User: The target is the sulfur carrier protein TusA from Histophilus somni: MTDIIVTQTLNTIGLRCPEPIMLLRKKIRHMQEGETLLILADDPATTRDIPSFCQFMDHNLLKSDLENTPFKYWIKKGK

The starting antibody Fv is: VH: EVQLVQSGAEVKKPGESLKISCKGSGYSFAGNWIAWVRQMPGKGLEWMGMIFPSTSDTRYSPSFQGQVTISADKSITTAYLQWSSLKASDTAMYYCARDRPLRFLPADYWGQGTLVTVSS VL: DIVMTQTPLSSPVTLGQPASISCRSSQSLLNMFEMQMLSWLQQRPGQPPRLLIYKASDRFSGVPDRFSGSGAGTDFTLKISRVEAEDVGVYYCMQSVQDPATFGGGTKVEIK

Structure prediction before any mutation:
Amino acid sequence: MTDIIVTQTLNTIGLRCPEPIMLLRKKIRHMQEGETLLILADDPATTRDIPSFCQFMDHNLLKSDLENTPFKYWIKKGK
Amino acid sequence: EVQLVQSGAEVKKPGESLKISCKGSGYSFAGNWIAWVRQMPGKGLEWMGMIFPSTSDTRYSPSFQGQVTISADKSITTAYLQWSSLKASDTAMYYCARDRPLRFLPADYWGQGTLVTVSS
Amino acid sequence: DIVMTQTPLSSPVTLGQPASISCRSSQSLLNMFEMQMLSWLQQRPGQPPRLLIYKASDRFSGVPDRFSGSGAGTDFTLKISRVEAEDVGVYYCMQSVQDPATFGGGTKVEIK
């Protein structure tokens, strides 16, 4: 069990590339630095796109759960 | 320790079916892609396709689409490569490899290979 | 499909001297997040391939620092600063920017 405190949740289940990333970008843009987003997904493209997005935007991908659907990604907004 | 252990060498005749395996251990099998790569004798590497075991999402190179079936059983952490009817031209070494998308690592660990020989 | 072209096909090298391998792709290997999705693999005689370099220039765990990667876009280089006997084998570049992943034709490094 994780004890990560989640500030906001974004559900992208059923959506396919590029929609999950577009929604993630919009959502996190309106968050405050240090807040944590839980994003839910079932598109396997997110397994590559979300880590890449986080590295590019300098956000911290704290944890991922890809063992089962939906995938879960915990993202801490950076600067 | 991450390991990919493949099934043993096979000697087959044209027209026979075959299913070879790749068992992963020491990591989250279901949360990483497994790719299959062919190496014909004396030749380079050819990416055949891959599977994401948690979703069973499967991707094929156009050259191999319809020629093989890639599958996985996450309960026993095993991926499979399967032919319904082998041809002599399927004679090759077959490798499985892990793709770690969360770390941007394609093909970071490889199985030892399965030699498949198809001859009359 | 992205075509990967390696040169040279064979690189005989004196022990302790540098080797340089080129890989050129038919399309940019930069993904939408500006990462260079180019990897280098080594296949020693009789062994499976192993990963050396990913993201064009990052060394994989356990890879000696005599291996370095560079390049961007469509033009990439693997360098071995001082070739050792254990470096004999075939080296492949591989793109993972789009499916299907594709490999270069390989470069054989051998001691002369």

Reply: Every structure and binding outcome here comes from prediction, not measurement.

User: With each chain numbered sequentially, antibody residues marked H: (heavy) or L: (light) and target residues unprefixed, tell me if H:Phe104Leu compromises binding.

Reply: No, predicted binding is intact. In CDR-H3, phenylalanine lies against Pro51, Ser52 and Gln55 on a target helix. Leucine keeps only Pro51, so the ring seems dispensable. The starting design remains the reference, which only an improvement replaces.

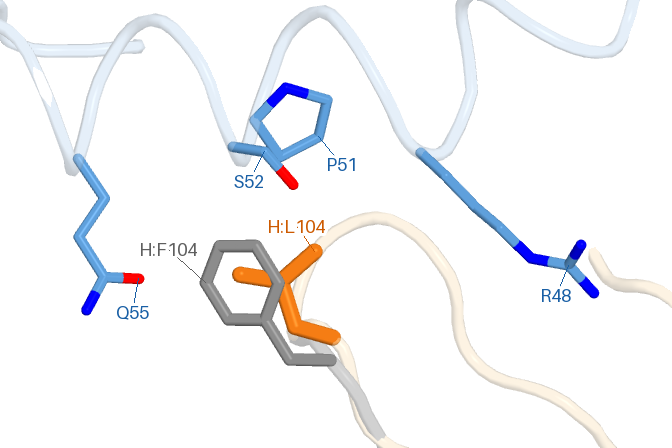
H:Phe104Leu near Pro51, Ser52 and Gln55, with the old side chain gray, the new orange and target residues blue. Each close-up shows one of several predicted models, with close polar atoms joined by dashes; the text counts only contacts that most of the models share.

User: Summarise the binding consequence of H:Gly31Leu + H:Phe104His + L:Met32Asn + L:Asp99Trp.

Reply: Greatly reduced predicted binding. L:Asp99 loses the charge that pairs with Arg48, and H:104 becomes more polar. Either could matter, but this mutant cannot be placed reliably on the target.

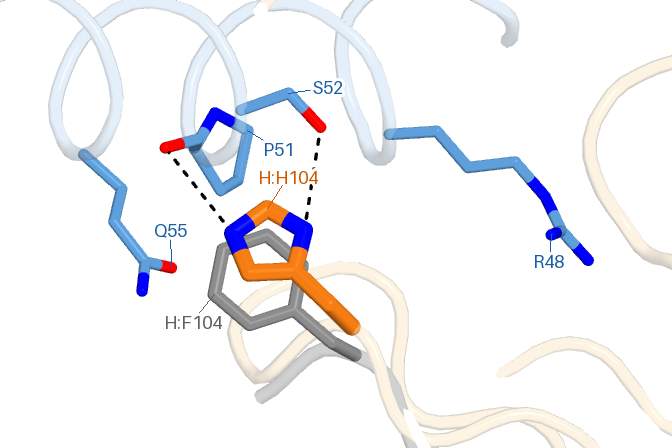
H:Phe104His with Pro51, Ser52 and Gln55.

User: Is H:Gly31Leu + H:Met50Gln + H:Phe52Asn likely to make the binder stickier?

Reply: No, it is predicted to be less sticky. H:Phe52 in CDR-H2 normally rests against Thr47, Leu66 and Phe71, a largely nonpolar patch that asparagine probably suits poorly. With no dependable model of this complex, the cause stays uncertain.

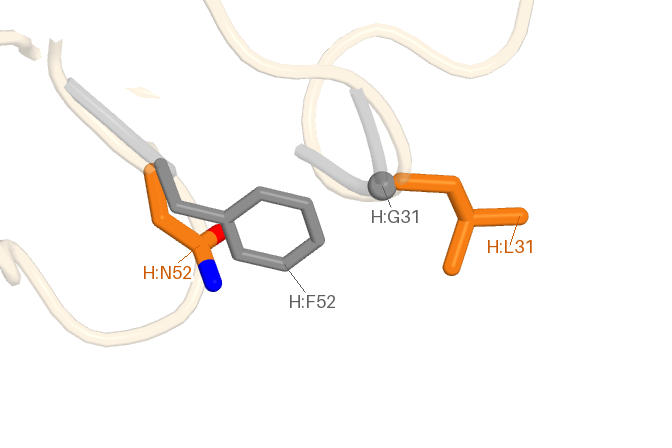
H:Phe52Asn + H:Gly31Leu, with the old binder overlaid on the new pose and no target residue close enough to draw.

User: If H:Met50Asp + L:Phe33Tyr + L:Glu34Tyr were the only difference from the reference, would binding remain the same?

Reply: Yes, roughly, by prediction. H:Asp50 gains a salt bridge to Arg48. Both CDR-L1 tyrosines contact Phe56, and L:Tyr33 keeps Ser52 and Phe53 but loses Asp49. The added charge pair brings no evident net benefit.

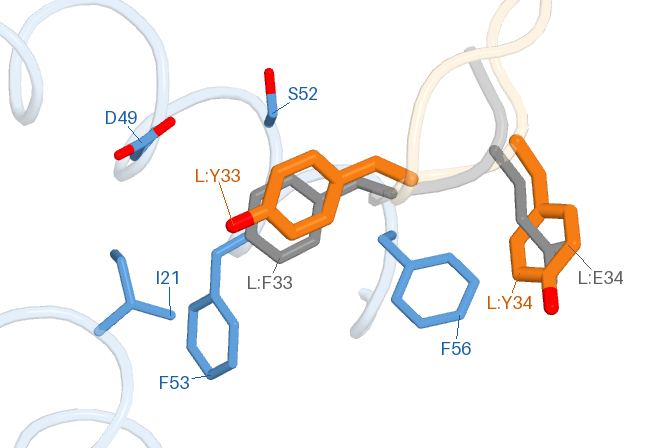
L:Phe33Tyr + L:Glu34Tyr near Ser52, Phe53 and Phe56.

User: Is H:Thr55Ile + H:Phe104Leu + H:Leu105Ile harmful or helpful to the complex?

Reply: Neither; it is modelled as roughly neutral. H:Ile55 keeps Pro44 and Phe71 and adds Thr69, H:Leu104 covers the same helix residues as phenylalanine, and H:105 makes no lasting contact either way.

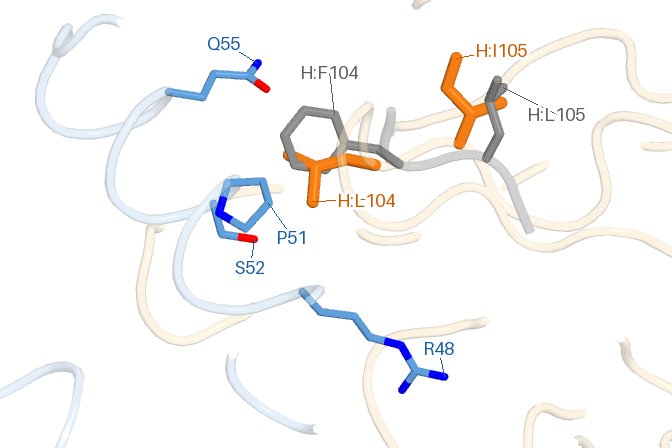
H:Phe104Leu + H:Leu105Ile with Pro51, Ser52 and Gln55.

User: Comment on whether H:Ala30Met favours or disfavours binding.

Reply: It is predicted to do neither. Both side chains touch Glu67 from CDR-H1, so the extra length finds no new partner. Framework H:Lys74 loses its hydrogen bond to Asn68 without apparent cost.

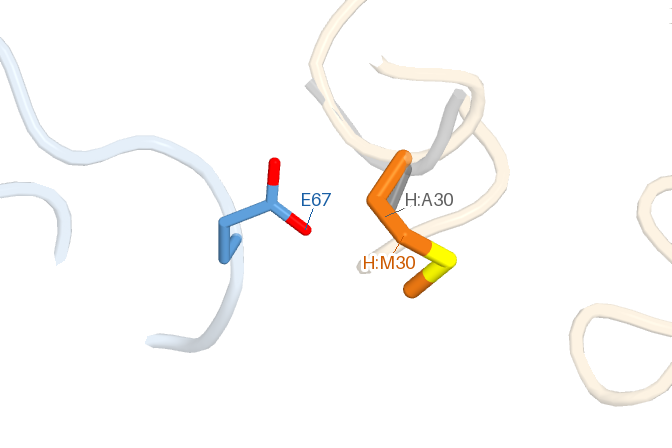
H:Ala30Met beside Glu67.

User: Tell me if H:Gly31Ala + H:Thr55Ile + H:Arg103Ala + H:Phe104Leu compromises binding.

Reply: It doesn't; it strengthens predicted binding, and this mutant becomes the reference. H:Ala31 sets a methyl against Leu66, which glycine only grazes. H:Ile55 adds Thr69, H:Leu104 loses Gln55, and H:103 has no stable contact before or after. Since the mutations at H:55 and H:104 also appear in a neutral mutant, the alanines are plausible contributors, though neither is isolated.

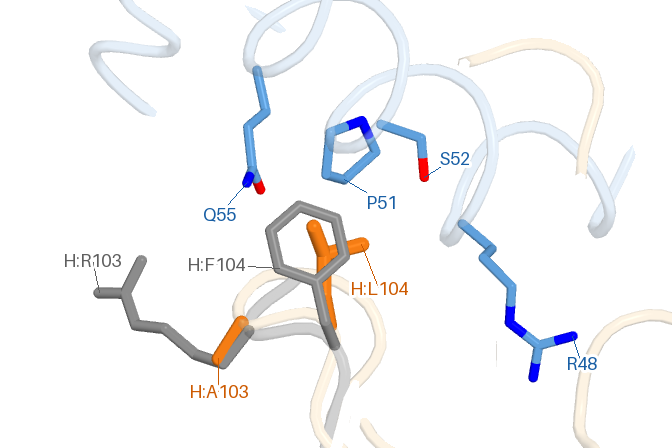
H:Phe104Leu + H:Arg103Ala with Pro51, Ser52 and Gln55.

User: Summarise the binding consequence of L:Ser96Asp.

Reply: Enhanced predicted binding, making this the reference. Serine in CDR-L3 has no steady partner, whereas aspartate forms a salt bridge and a backbone hydrogen bond with Arg48. H:Asp99 and L:Asp99 give up their own bridges to that arginine, suggesting that a well-placed carboxylate matters more than having several.

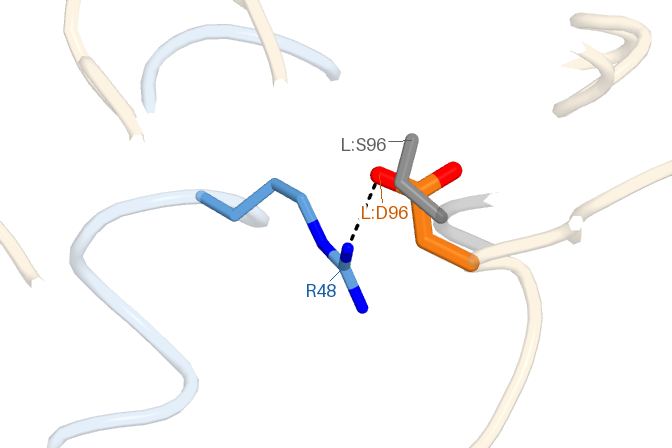
L:Ser96Asp beside Arg48.

User: Is H:Pro101Arg + H:Leu102Thr + L:Val97Leu likely to make the binder stickier?

Reply: Yes, it is predicted to be stickier and becomes the reference. H:Arg101 keeps proline's contacts with Thr47 and Arg48, despite bringing positive charges together. H:102 moves from Ser64 and Leu66 to Pro51, while L:97 still only brushes Arg48. H:Ser54 gains a hydrogen bond to the Glu67 backbone, so the loops may settle better together.

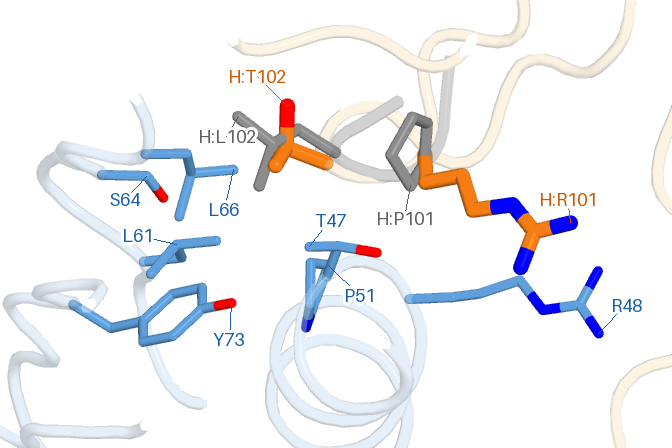
H:Leu102Thr + H:Pro101Arg near Thr47, Arg48, Pro51 and Leu66.

User: With only H:Ala31Thr + H:Arg101Pro + H:Thr102Leu + H:Leu104Phe changed, would binding remain the same?

Reply: No, it is predicted to fall sharply. The mutated positions keep their partners, and H:Thr31 adds Glu67, so their contacts explain little. Elsewhere, hydrogen bonds vanish from H:Ser28 and H:Ser54 to Glu67 and from H:Trp33 to Thr47, perhaps reflecting a poorer overall fit.

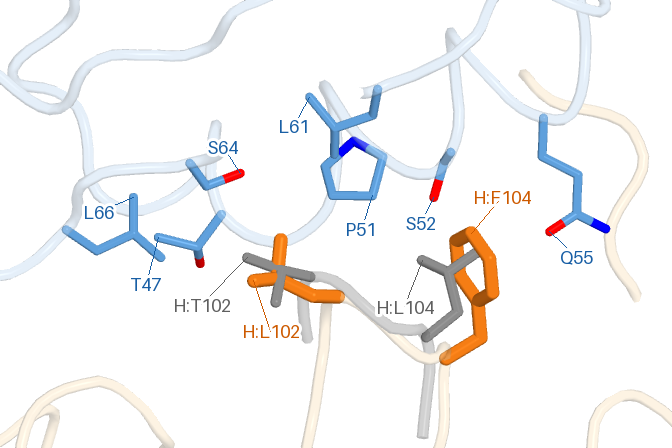
H:Leu104Phe + H:Thr102Leu near Pro51, Ser52 and Gln55.

User: Is H:Arg100Asn + L:Met37Gln + L:Ala101Ile harmful or helpful?

Reply: Helpful in the predictions, so it becomes the reference. The contacts do not explain why: H:100 and L:101 have no persistent target partner before or after, and L:Gln37 merely skims Arg48, against which methionine packs. An indirect effect on loop shape or charge is possible.

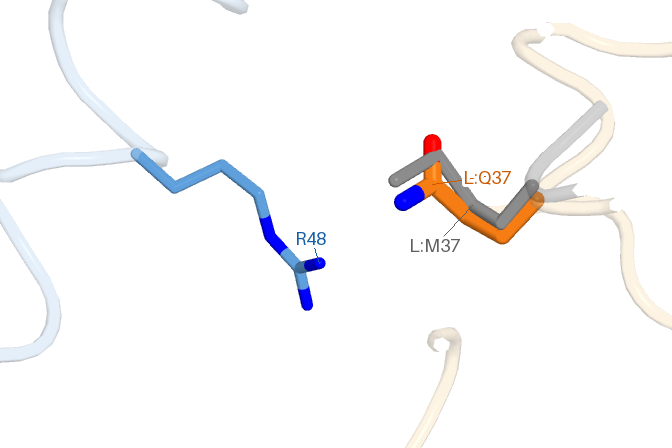
L:Met37Gln near Arg48.

User: Comment on whether H:Ala31Gly + H:Arg101Pro + H:Thr102Leu favours or disfavours binding.

Reply: It disfavours predicted binding. Glycine loosens the Leu66 contact, proline keeps Thr47 and Arg48, and leucine trades Pro51 for Ser64 and Leu66. H:Trp33 also loses its hold on Pro44 and Thr47, so these reversions may disturb their neighbours.

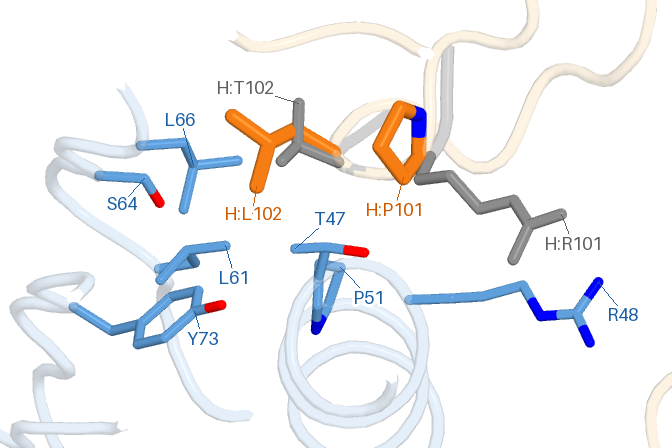
H:Thr102Leu + H:Arg101Pro near Arg48, Pro51, Ser64 and Leu66.

User: Tell me if H:Thr102Ile + L:Phe33Gln + L:Gln37Trp compromises binding.

Reply: Yes, predicted binding is severely compromised. L:Phe33 spans Ile21, Asp49, Ser52, Phe53 and Phe56, whereas glutamine reaches only Phe56. Losing that aromatic cover is a likely cause, although H:Ile102 also shifts from Pro51 to Leu66 and L:Trp37 brings bulk against Arg48.

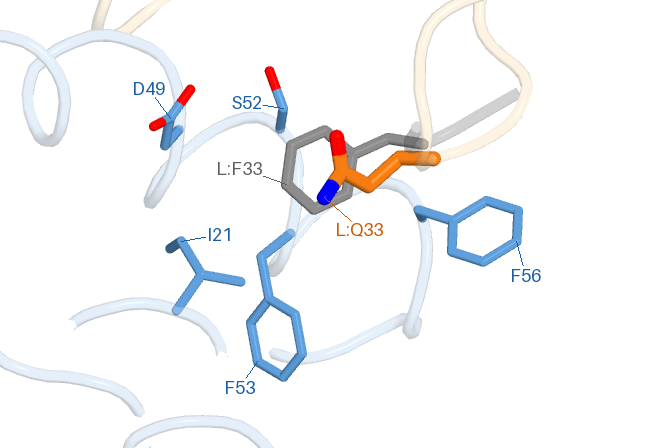
L:Phe33Gln with Ile21, Phe53 and Phe56.

User: Summarise the binding consequence of H:Phe52Tyr + H:Ser54Thr + H:Asp57Tyr + H:Thr102Leu.

Reply: Reduced predicted binding. H:Tyr52 swaps packing against Leu66 for a hydrogen bond to its backbone. H:Ser54 bonds to the backbone of Leu66, Glu67 and Asn68, but threonine retains only the Leu66 bond. H:Tyr57 keeps Pro44, and H:Leu102 leaves Pro51 for Leu66. Larger residues may fit this surface less closely.

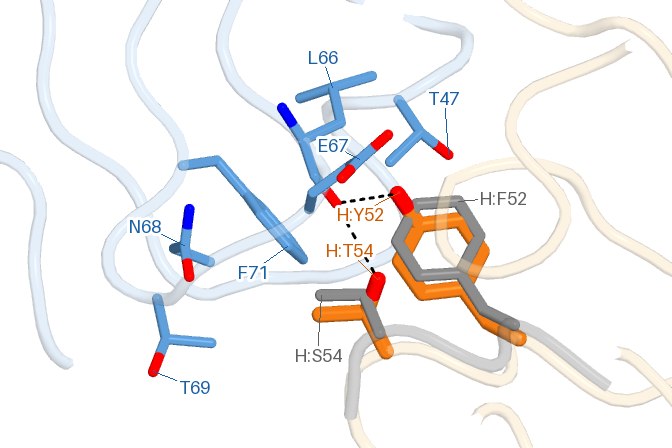
H:Ser54Thr + H:Phe52Tyr near Leu66, Glu67, Asn68 and Phe71.

User: Is H:Arg101Trp + H:Leu104Pro + L:Met32His + L:Phe33Leu likely to make the binder stickier?

Reply: No, it is expected to be far less sticky. No trustworthy arrangement emerges, so the new contacts are unknown. Proline could distort CDR-H3 beside Pro51, and L:Leu33 lacks the ring that meets Phe53 and Phe56.

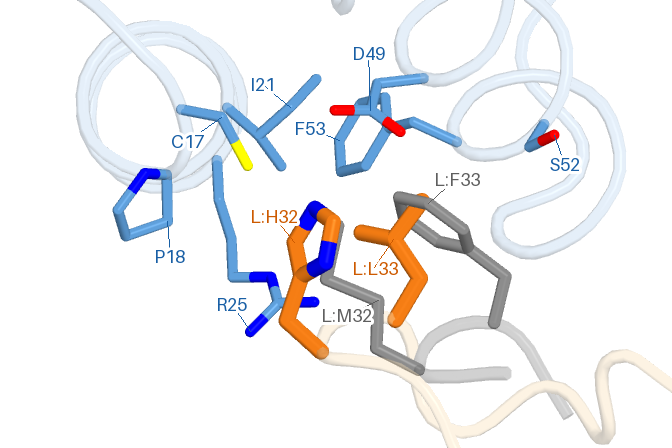
L:Phe33Leu + L:Met32His with Ile21, Asp49, Ser52 and Phe53.

User: If H:Ala31Thr + H:Trp33Phe + H:Arg101Pro + L:Gln37Lys were the only difference, would binding remain the same?

Reply: Yes, predicted binding is about the same, and the reference stands. H:Thr31 adds Glu67, H:Phe33 exchanges Pro44 and Thr47 for Arg48, H:Pro101 keeps only Thr47, and L:Lys37 loses a faint Arg48 contact. H:Asp99 regains its Arg48 salt bridge, possibly compensating. Since H:Thr31 and H:Pro101 are tolerated here, earlier losses involving them may owe more to companions such as H:Thr102Leu.

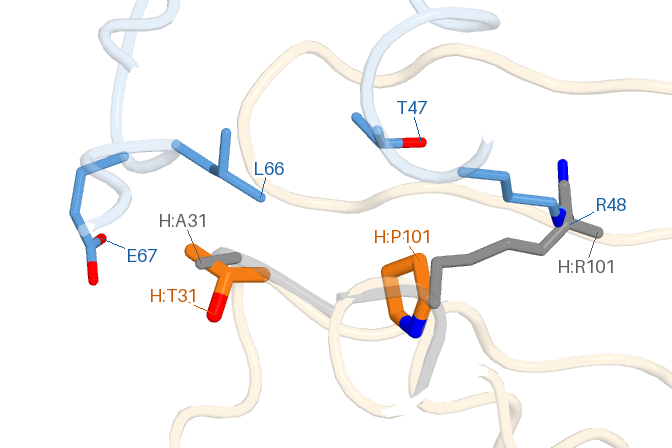
H:Arg101Pro + H:Ala31Thr near Thr47, Arg48, Leu66 and Glu67.

User: Which design is best overall?

Reply: The current reference, with far better predicted binding than the start. It carries H:Gly31Ala + H:Thr55Ile + H:Arg100Asn + H:Pro101Arg + H:Leu102Thr + H:Arg103Ala + H:Phe104Leu + L:Met37Gln + L:Ser96Asp + L:Val97Leu + L:Ala101Ile.

Its sequence is: VH: EVQLVQSGAEVKKPGESLKISCKGSGYSFAANWIAWVRQMPGKGLEWMGMIFPSISDTRYSPSFQGQVTISADKSITTAYLQWSSLKASDTAMYYCARDNRTALLPADYWGQGTLVTVSS VL: DIVMTQTPLSSPVTLGQPASISCRSSQSLLNMFEMQQLSWLQQRPGQPPRLLIYKASDRFSGVPDRFSGSGAGTDFTLKISRVEAEDVGVYYCMQDLQDPITFGGGTKVEIK

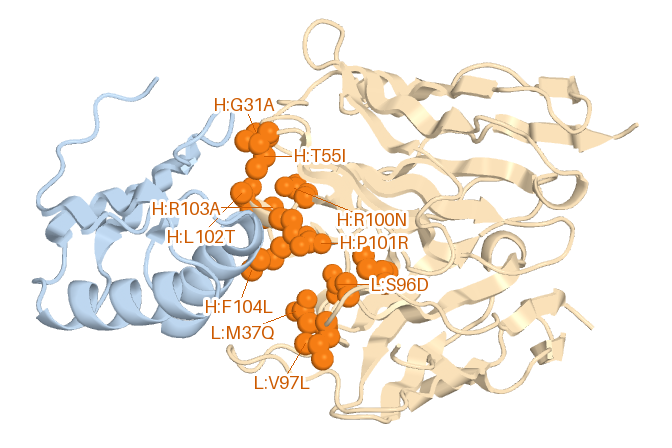
The final complex, with the target pale blue, the binder pale orange and side chains differing from the start as orange spheres.

User: What does this target want from a binder?

Reply: The predictions favour a carboxylate at L:96 facing Arg48, the only gain traced to a single mutation. Less directly, they favour an aromatic ring at L:33 over Phe53 and Phe56, and nonpolar packing from H:Ala31, H:Phe52 and H:Ile55 across Leu66, Phe71 and Pro44. Small hydroxyl residues appear to suit H:54, along the backbone from Leu66 to Asn68, and H:102, beside Pro51. Leucine suffices against the helix at H:104.

They argue against removing the rings at L:33 or H:52, enlarging several CDR-H2 residues together, or replacing H:Thr102 with leucine or isoleucine, though each warning rests on mutants with several mutations.